The starting design was an 83-residue helical minibinder that laid its first two helices against a MogA/MoaB family molybdenum cofactor biosynthesis protein from unclassified Adlercreutzia.

Target sequence: MADTLKFAIVTCSDTRSIAEDTAGAALVELIGDAGWECTSHVVVKDERAEIAAAIVEACDTVGADIVLTCGGSGLSPRDVTPEATADVCERNVPGIAEAMRYHSLQITPYAMLSRAVCMQRGRHIVINLPGSEKAARENWEGIVGALGHAAKMMAGGGH

Starting binder: LREALRAIEGDLRAGRRQFPEARDRREVLRAFAISFRKFKQAVEERGGENISPERAARALRDFQADFGRRVARVRRAAERRAQ

Backbone model:
């Protein structure tokens, strides 16, 4: 049997504990519903260095195929998750971020304010999701259908 | 603490800029994560968000020494491949 996709969740919040992270908990549930495994769920502060280090650990130590960040992709000065993602990743995957925005725009015009990105670090994919539970579920709906295929393309395409 | 974190962000970018090859940059970023985990632990042991500026500066210096050593290891490995 092929191995299941492994996910890590890195929630970026100055204020929430893991027990208060309803968006992260919803993502754990959604990953399981898709037949995939969430191998790590951590909360870090909205600090660029902390987010960057957490993404690297999720990729390199935990070994997740896909890292989902929650929070920090809006317009606040404290919202630095896209920048931290770019610090530790090599290649942009603009279509995934576009799909999330396209899907979310059917629900709310405020999706246009998202600064979320999707990038590759080696064989890993890092995807920024918003920090509210409702928005995280909506953005997931926009991309879940493609995630299994995307992981296959990365793993099978030349390695 | 924020001043230390901003300096650490600069150190990450400076370390990464030293390496034109993606494989070496990934190793520098892995080294960064290891050194940063030690920095976080040191800060947490000394007051967390309430850490004194003097203790934060010491934690920063320890981070810079550790990360600098790890970047040097990545550089030596890159040089061995080029021989």
């Amino acid at each position: 049997m092929a191995d299941t996709l492994k996910f890590a969740i890195v929630t970026c919040s100055d204020t929430r504990s893991i027990a208060e992270d309803t968006a992260g908990a919803a993502l754990v549930e959604l990953i399981g519903d898709a037949g995939w495994e969430c191998t790590s769920h951590v909360v870090v502060k909205d600090e660029r260095a902390e987010i960057a280090a957490a993404i690297v650990e999720a990729c390199d130590t935990v070994g997740a195929d896909i890292v989902l960040t929650c929070g920090g992709s809006g317009l606040s000065p404290r919202d630095v998750t896209p920048e931290a993602t770019a610090d530790v990743c090599e290649r942009n995957v603009p279509g995934i971020a576009e799909a999330m925005r396209y899907h979310s725009l059917q629900i709310t015009p405020y999706a246009m304010l998202s600064r979320a990105v999707c990038m590759q670090r080696g064989r890993h994919i890092v995807i920024n999701l918003p920090g509210s539970e409702k928005a995280a579920r909506e953005n997931w709906e926009g991309i879940v259908g493609a995630l299994g295929h995307a992981a296959k393309m990365m793993a099978g395409g030349g390695h | 603490l924020r001043e230390a974190l901003r300096a650490i962000e600069g150190d990450l970018r400076a370390g990464r800029r030293q390496f034109p090859e993606a494989r070496d940059r990934r190793e520098v970023l892995r080294a960064f994560a290891i050194s940063f985990r030690k920095f976080k632990q040191a800060v947490e042991e000394r007051g967390g968000e309430n850490i004194s500026p003097e203790r934060a500066a010491r934690a920063l210096r320890d981070f810079q020494a550790d990360f600098g050593r790890r970047v040097a290891r990545v550089r030596r490995a890159a040089e061995r491949r080029a021989q």

All structures and binding outcomes here came from computation, not from measurement. The binder's second helix set Phe32, Ala33 and Phe36 against a target helix bearing Ala49, Ala53 and Val56. Around that patch, binder Arg26, Arg30, Arg37 and Lys40 formed salt bridges with target Glu90, Asp60, Glu57 and Glu50, respectively. The binder's first helix ran past target Glu47, Arg48 and Asp87.

The first step combined Glu45→Arg in the binder's second helix with Ala59→Asn in its third, where neither original residue touched the target steadily. Computed binding went up, and this became the incumbent. The new side chains made no steady contact either, so the interface contacts did not explain the gain.

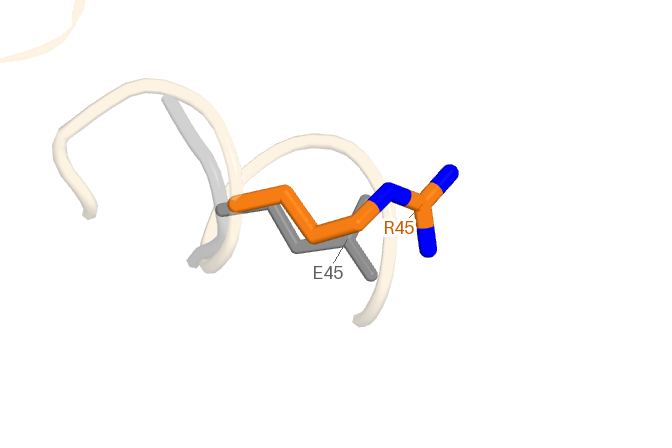
Glu45→Arg, with the old side chain gray and the new one orange; target residues, blue in these close-ups, are too distant to appear. Each close-up shows one of several predicted models, with close polar atoms joined by dashes; only those that persist from model to model count as bonds in the text.

Next came Phe36→Gln and Arg37→Ala. The phenylalanine had covered target Ala49, Glu50 and Ala53, while the arginine paired with target Glu57. The predicted loss was large, and the variant could not be placed reliably. Giving up a nonpolar surface and a salt bridge together probably cost too much.

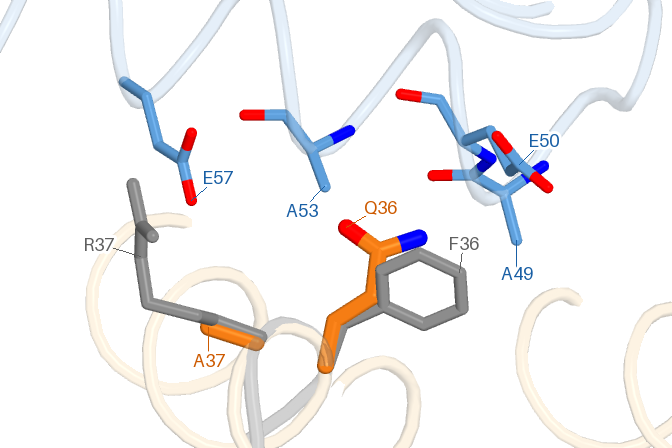
Phe36→Gln and Arg37→Ala, overlaid on the incumbent's pose, near target Ala49, Glu50, Ala53 and Glu57.

Step three paired Arg16→Met with Lys40→Arg. Arg16, in the first helix, hydrogen-bonded to the target backbone at Ala86, Asp87 and Cys89, and Lys40 bridged to target Glu50. The variant ranked far worse, with no dependable binding mode. Methionine's side chain cannot donate those hydrogen bonds, which made it a plausible suspect, though arginine at 40 may also have fitted poorly.

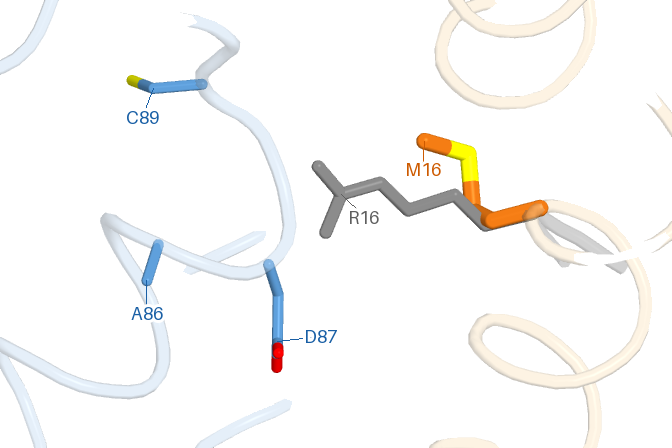
Arg16→Met beside target Ala86, Asp87 and Cys89.

Phe36→Trp and Arg37→Tyr then put larger rings over the target's alanine patch and in place of the Glu57 salt bridge. Predicted affinity was much lower, and the pose was uncertain. Tryptophan may have been too bulky, and tyrosine could not supply the missing positive charge.

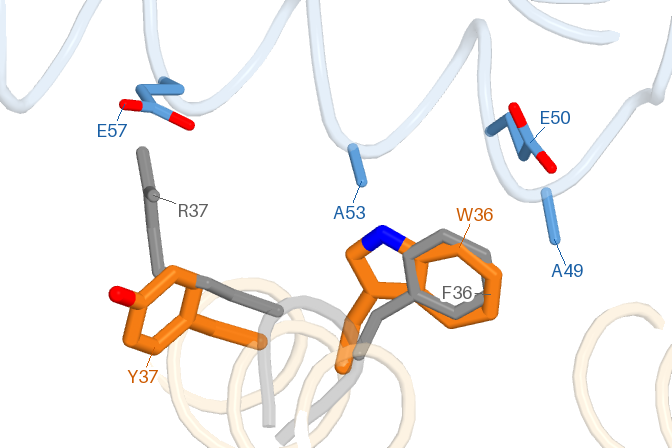
Phe36→Trp and Arg37→Tyr with target Ala49, Glu50, Ala53 and Glu57.

Step five tried Arg16→Met with Lys40→Leu, changing both the backbone-binding arginine and the partner of target Glu50. Computed binding fell sharply, leaving no trustworthy pose. The shared methionine could account for both this result and step three, but Lys40 changed each time, so the cause stayed open.

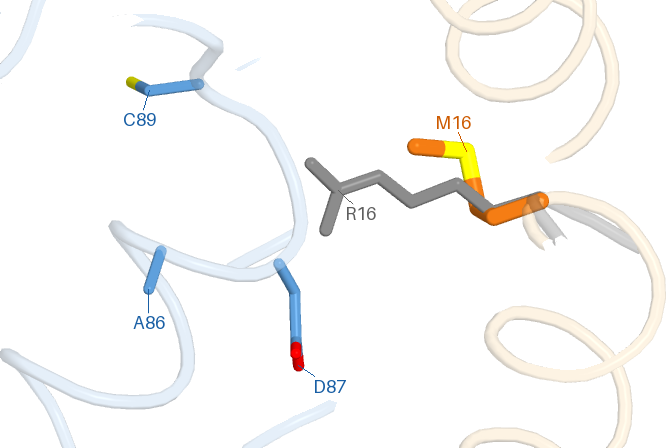
Arg16→Met, overlaid on the incumbent's pose, by target Ala86, Asp87 and Cys89.

The sixth step made Glu9→Asp and Leu29→Phe. Glu9 lay against target Arg48 and Ala49, near the like-charged Glu47, and Leu29 rested on target Val88. The predicted effect was negative. Asp9 still touched Arg48 and hydrogen-bonded to the Ala49 backbone, while Phe29 spread across target Asp87, Val88 and Arg121. However, binder Arg2 lost its salt bridge to Glu47, and binder Arg26 its backbone hydrogen bond to Arg121. The larger ring may have nudged the binder out of position.

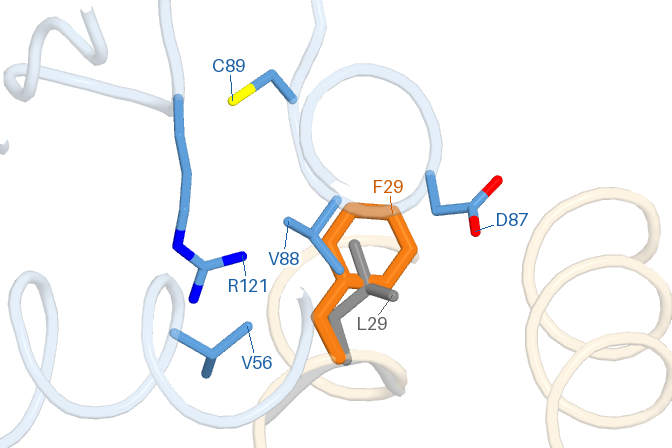
Leu29→Phe among target Val56, Asp87, Val88, Cys89 and Arg121.

Ala33→Glu was then tried with Glu49→Ile. Ala33 sat against target Ala53 and Val56, and the binder's Glu49, in a loop, paired with target Lys45. A large predicted loss followed, without a credible pose. A carboxylate was probably a poor fit for a tight nonpolar spot near target Glu57 and Asp60, and the loop's salt bridge was forfeited too.

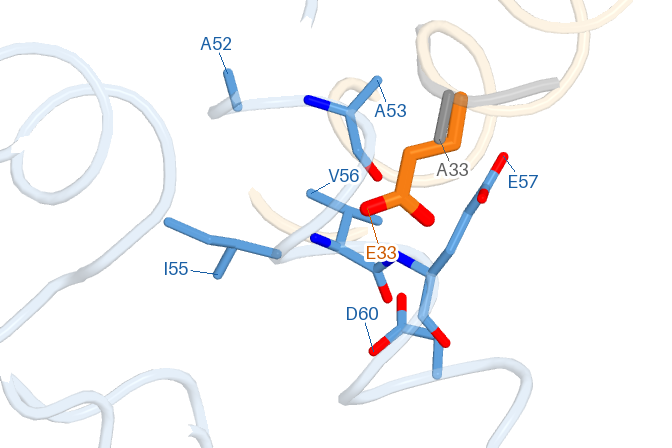
Ala33→Glu, overlaid on the incumbent's pose, facing target Ala52, Ala53, Ile55, Val56, Glu57 and Asp60.

Step eight introduced Ile8→Ala and Phe32→Ala. The isoleucine only grazed target Ala49, whereas the phenylalanine lay over both Ala49 and Ala53. This design ranked much worse and could not be positioned with confidence. Alanine facing alanine would likely leave a gap, and the swaps may also have hollowed out the packing between the binder's helices.

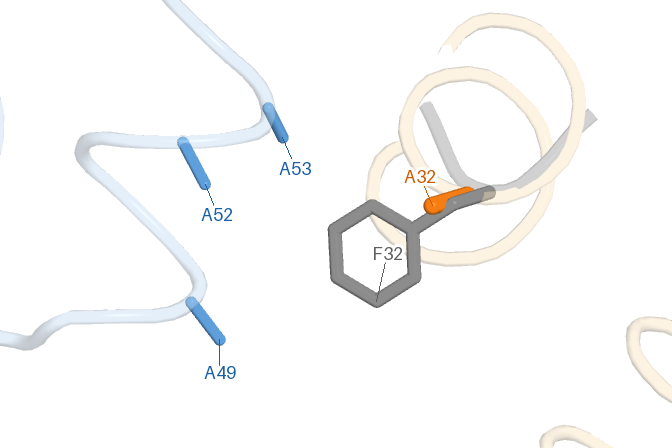
Phe32→Ala, overlaid on the incumbent's pose, opposite target Ala49, Ala52 and Ala53.

In step nine, Ala22→Pro changed a second-helix residue that brushed target Glu90, and Asp62→Glu changed a third-helix residue with no steady target contact. The predicted effect was strongly negative. Neither replacement held a contact, binder Glu9 moved away from target Glu47 and Ala49, and Arg16 lost its hydrogen bond to target Ala86. Proline restricts the backbone and might have shifted the neighboring first helix.

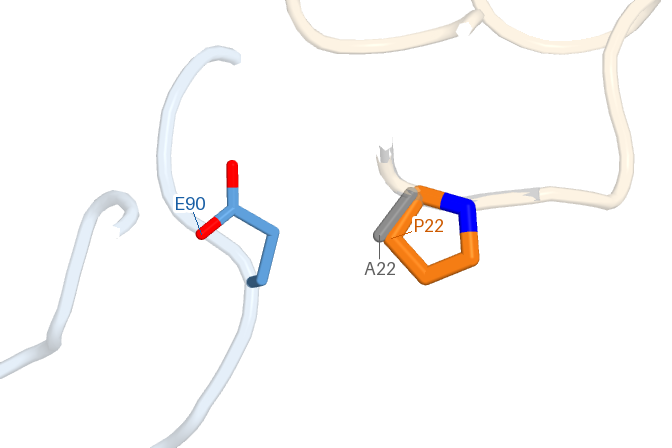
Ala22→Pro near target Glu90.

Arg2→Tyr and Arg30→Tyr followed. These arginines bridged to target Glu47 and Asp60, respectively, though they also lay near the like-charged target Arg78 and Arg121. Predicted affinity was far lower, and no reliable arrangement emerged. Any relief from repulsion apparently did not compensate for losing the ion pairs or accommodating the rings.

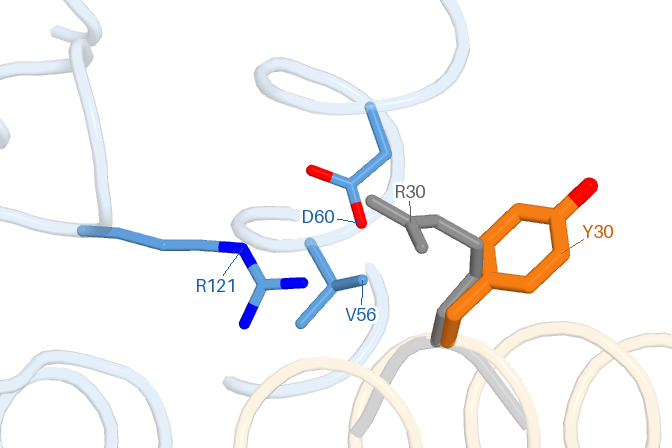
Arg30→Tyr, overlaid on the incumbent's pose, with target Val56, Asp60 and Arg121.

Step eleven reversed charges on the first helix with Glu9→Lys and Arg13→Glu. Glu9 sat near target Glu47 while touching Arg48 and Ala49, and Arg13 sat near target Arg48. Computed binding went down steeply, and the placement became unreliable. This surface carries mixed charges, so the reversals may simply have created new repulsions, Lys9 with target Arg48 and Glu13 with target Asp87.

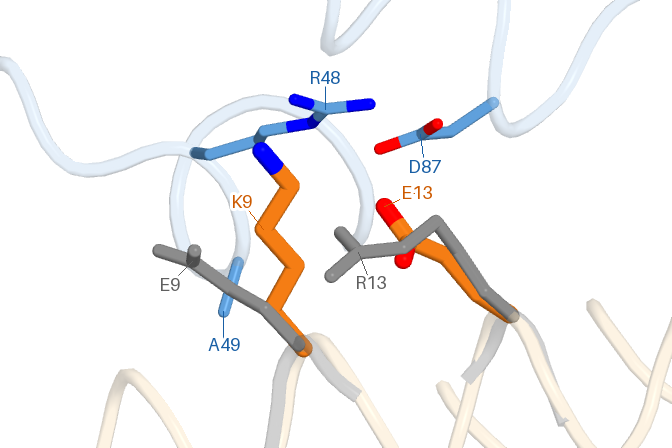
Glu9→Lys and Arg13→Glu, overlaid on the incumbent's pose, beside target Arg48, Ala49 and Asp87.

The twelfth step joined Leu29→Ala, at the contact with target Val88, to Asn50→Arg, in a binder loop with no steady target contact. The predicted gain was large, making this the new incumbent. Ala29 still touched Val88, and Arg50 had no steady partner. Binder Arg13 now lay against target Arg48 and Asp87, and Glu9 gained a hydrogen bond to the target's Ala49 backbone, although the loop's salt bridge to target Lys45 was lost. A smaller residue at 29 may have let the first helix settle closer, consistent with the loss seen with phenylalanine, but neither swap was tested alone.

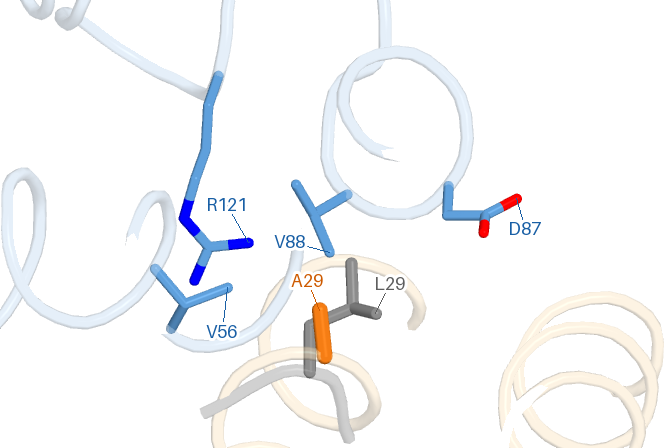
Leu29→Ala among target Val56, Asp87, Val88 and Arg121.

On that background came Phe32→Leu and Glu49→Leu. Phe32 still covered target Ala49 and Ala53, while the binder's Glu49 now only skimmed target Lys45. The variant ranked far worse and lacked a convincing pose. Since the loop contact was already marginal, the likelier cause was that leucine could not match the ring's broad face.

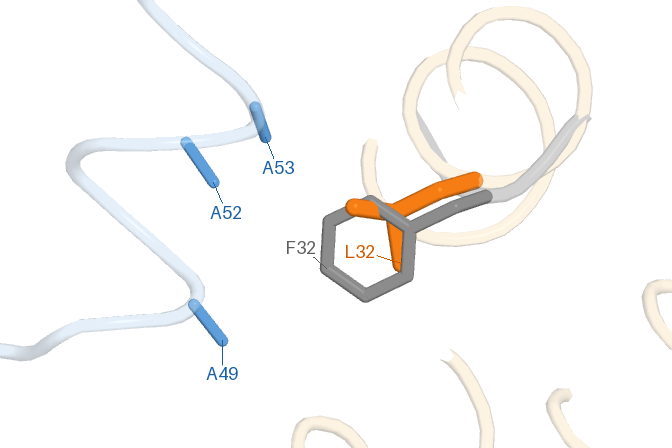
Phe32→Leu opposite target Ala49, Ala52 and Ala53.

Step fourteen made Arg13→Leu and Arg16→Gln. Arg13 touched target Arg48 and bridged to Asp87, while Arg16 lay along target Asp87 and Val88 and bonded to the backbone of Ala86, Asp87 and Cys89. Predicted affinity was essentially unchanged, and the incumbent stayed. Leu13 kept contact with Asp87, and Gln16 hydrogen-bonded to its backbone. The binder's Glu49 regained target Lys45, while Glu9 lost its backbone hydrogen bond and Leu12 its contact with Asp87. Glutamine, unlike methionine, remains a donor, which may have helped offset the losses along with reduced repulsion from Arg48.

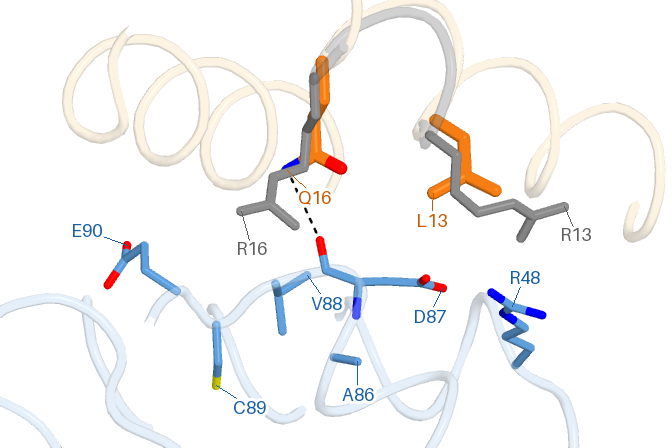
Arg13→Leu and Arg16→Gln with target Arg48, Ala86, Asp87, Val88, Cys89 and Glu90.

Phe32→Thr and Phe36→Ala then replaced both rings lying over target Ala49 and Ala53. The result was a large predicted loss, with no well-defined complex. Such short side chains presumably left much of the nonpolar patch uncovered.

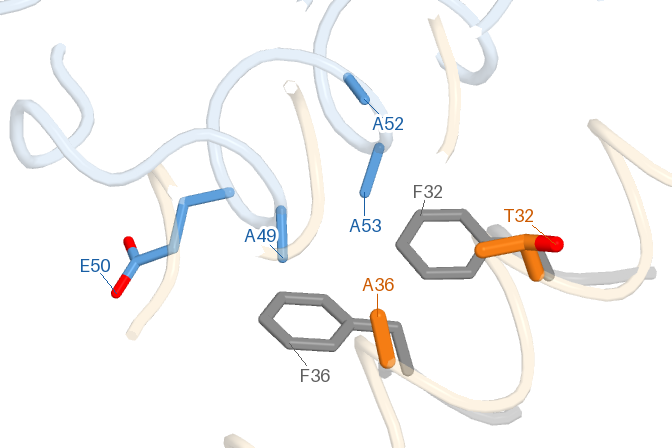
Phe32→Thr and Phe36→Ala, overlaid on the incumbent's pose, above target Ala49, Glu50, Ala52 and Ala53.

Step sixteen combined Ala33→Ser, facing target Ala53 and Val56, with Phe36→Lys, facing target Ala49, Glu50 and Ala53. Computed binding dropped heavily, and the pose was again doubtful. Lysine might have reached Glu50, but both swaps brought polar groups onto a surface that seemed better suited to nonpolar ones.

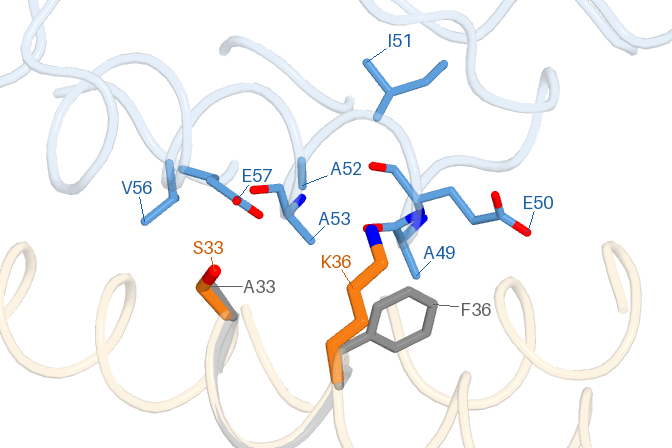
Ala33→Ser and Phe36→Lys, overlaid on the incumbent's pose, along the target stretch from Ala49 to Glu57.

The best design overall came from step twelve and carried Leu29→Ala, Glu45→Arg, Asn50→Arg and Ala59→Asn. It ranked far better than the start, with a confidently predicted interface.

Final binder: LREALRAIEGDLRAGRRQFPEARDRREVARAFAISFRKFKQAVERRGGERISPERAARNLRDFQADFGRRVARVRRAAERRAQ

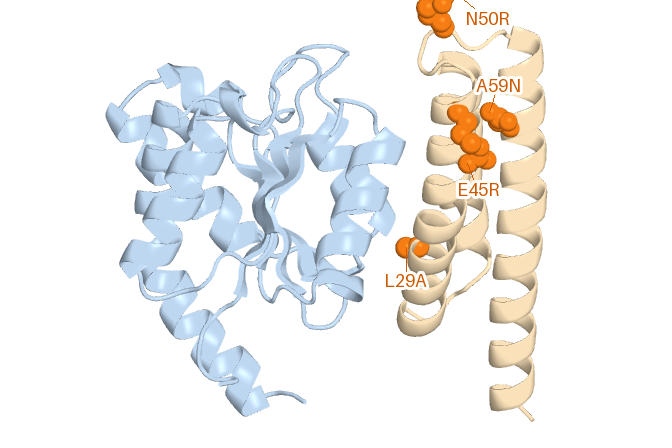
The final complex, with the target pale blue, the binder pale orange and the side chains changed from the start as orange spheres.

For this target, the predictions favored a nonpolar center, with binder Phe32 and Phe36 covering target Ala49 and Ala53, and a small Ala33 against target Ala53 and Val56. They also favored alanine at binder position 29, opposite target Val88, and a hydrogen-bond donor at 16, arginine or glutamine, for the backbone around target Asp87. The best design kept a positive rim, with Arg26, Arg37 and Lys40 meeting target Glu90, Glu57 and Glu50, and Arg30 against target Asp60. The predictions disfavored replacing either central phenylalanine, polar groups at 33, extra bulk at 29, proline at 22, tyrosines at 2 and 30, and reversed charges at 9 and 13. Because every swap came with a partner, these preferences for individual positions remained inferences.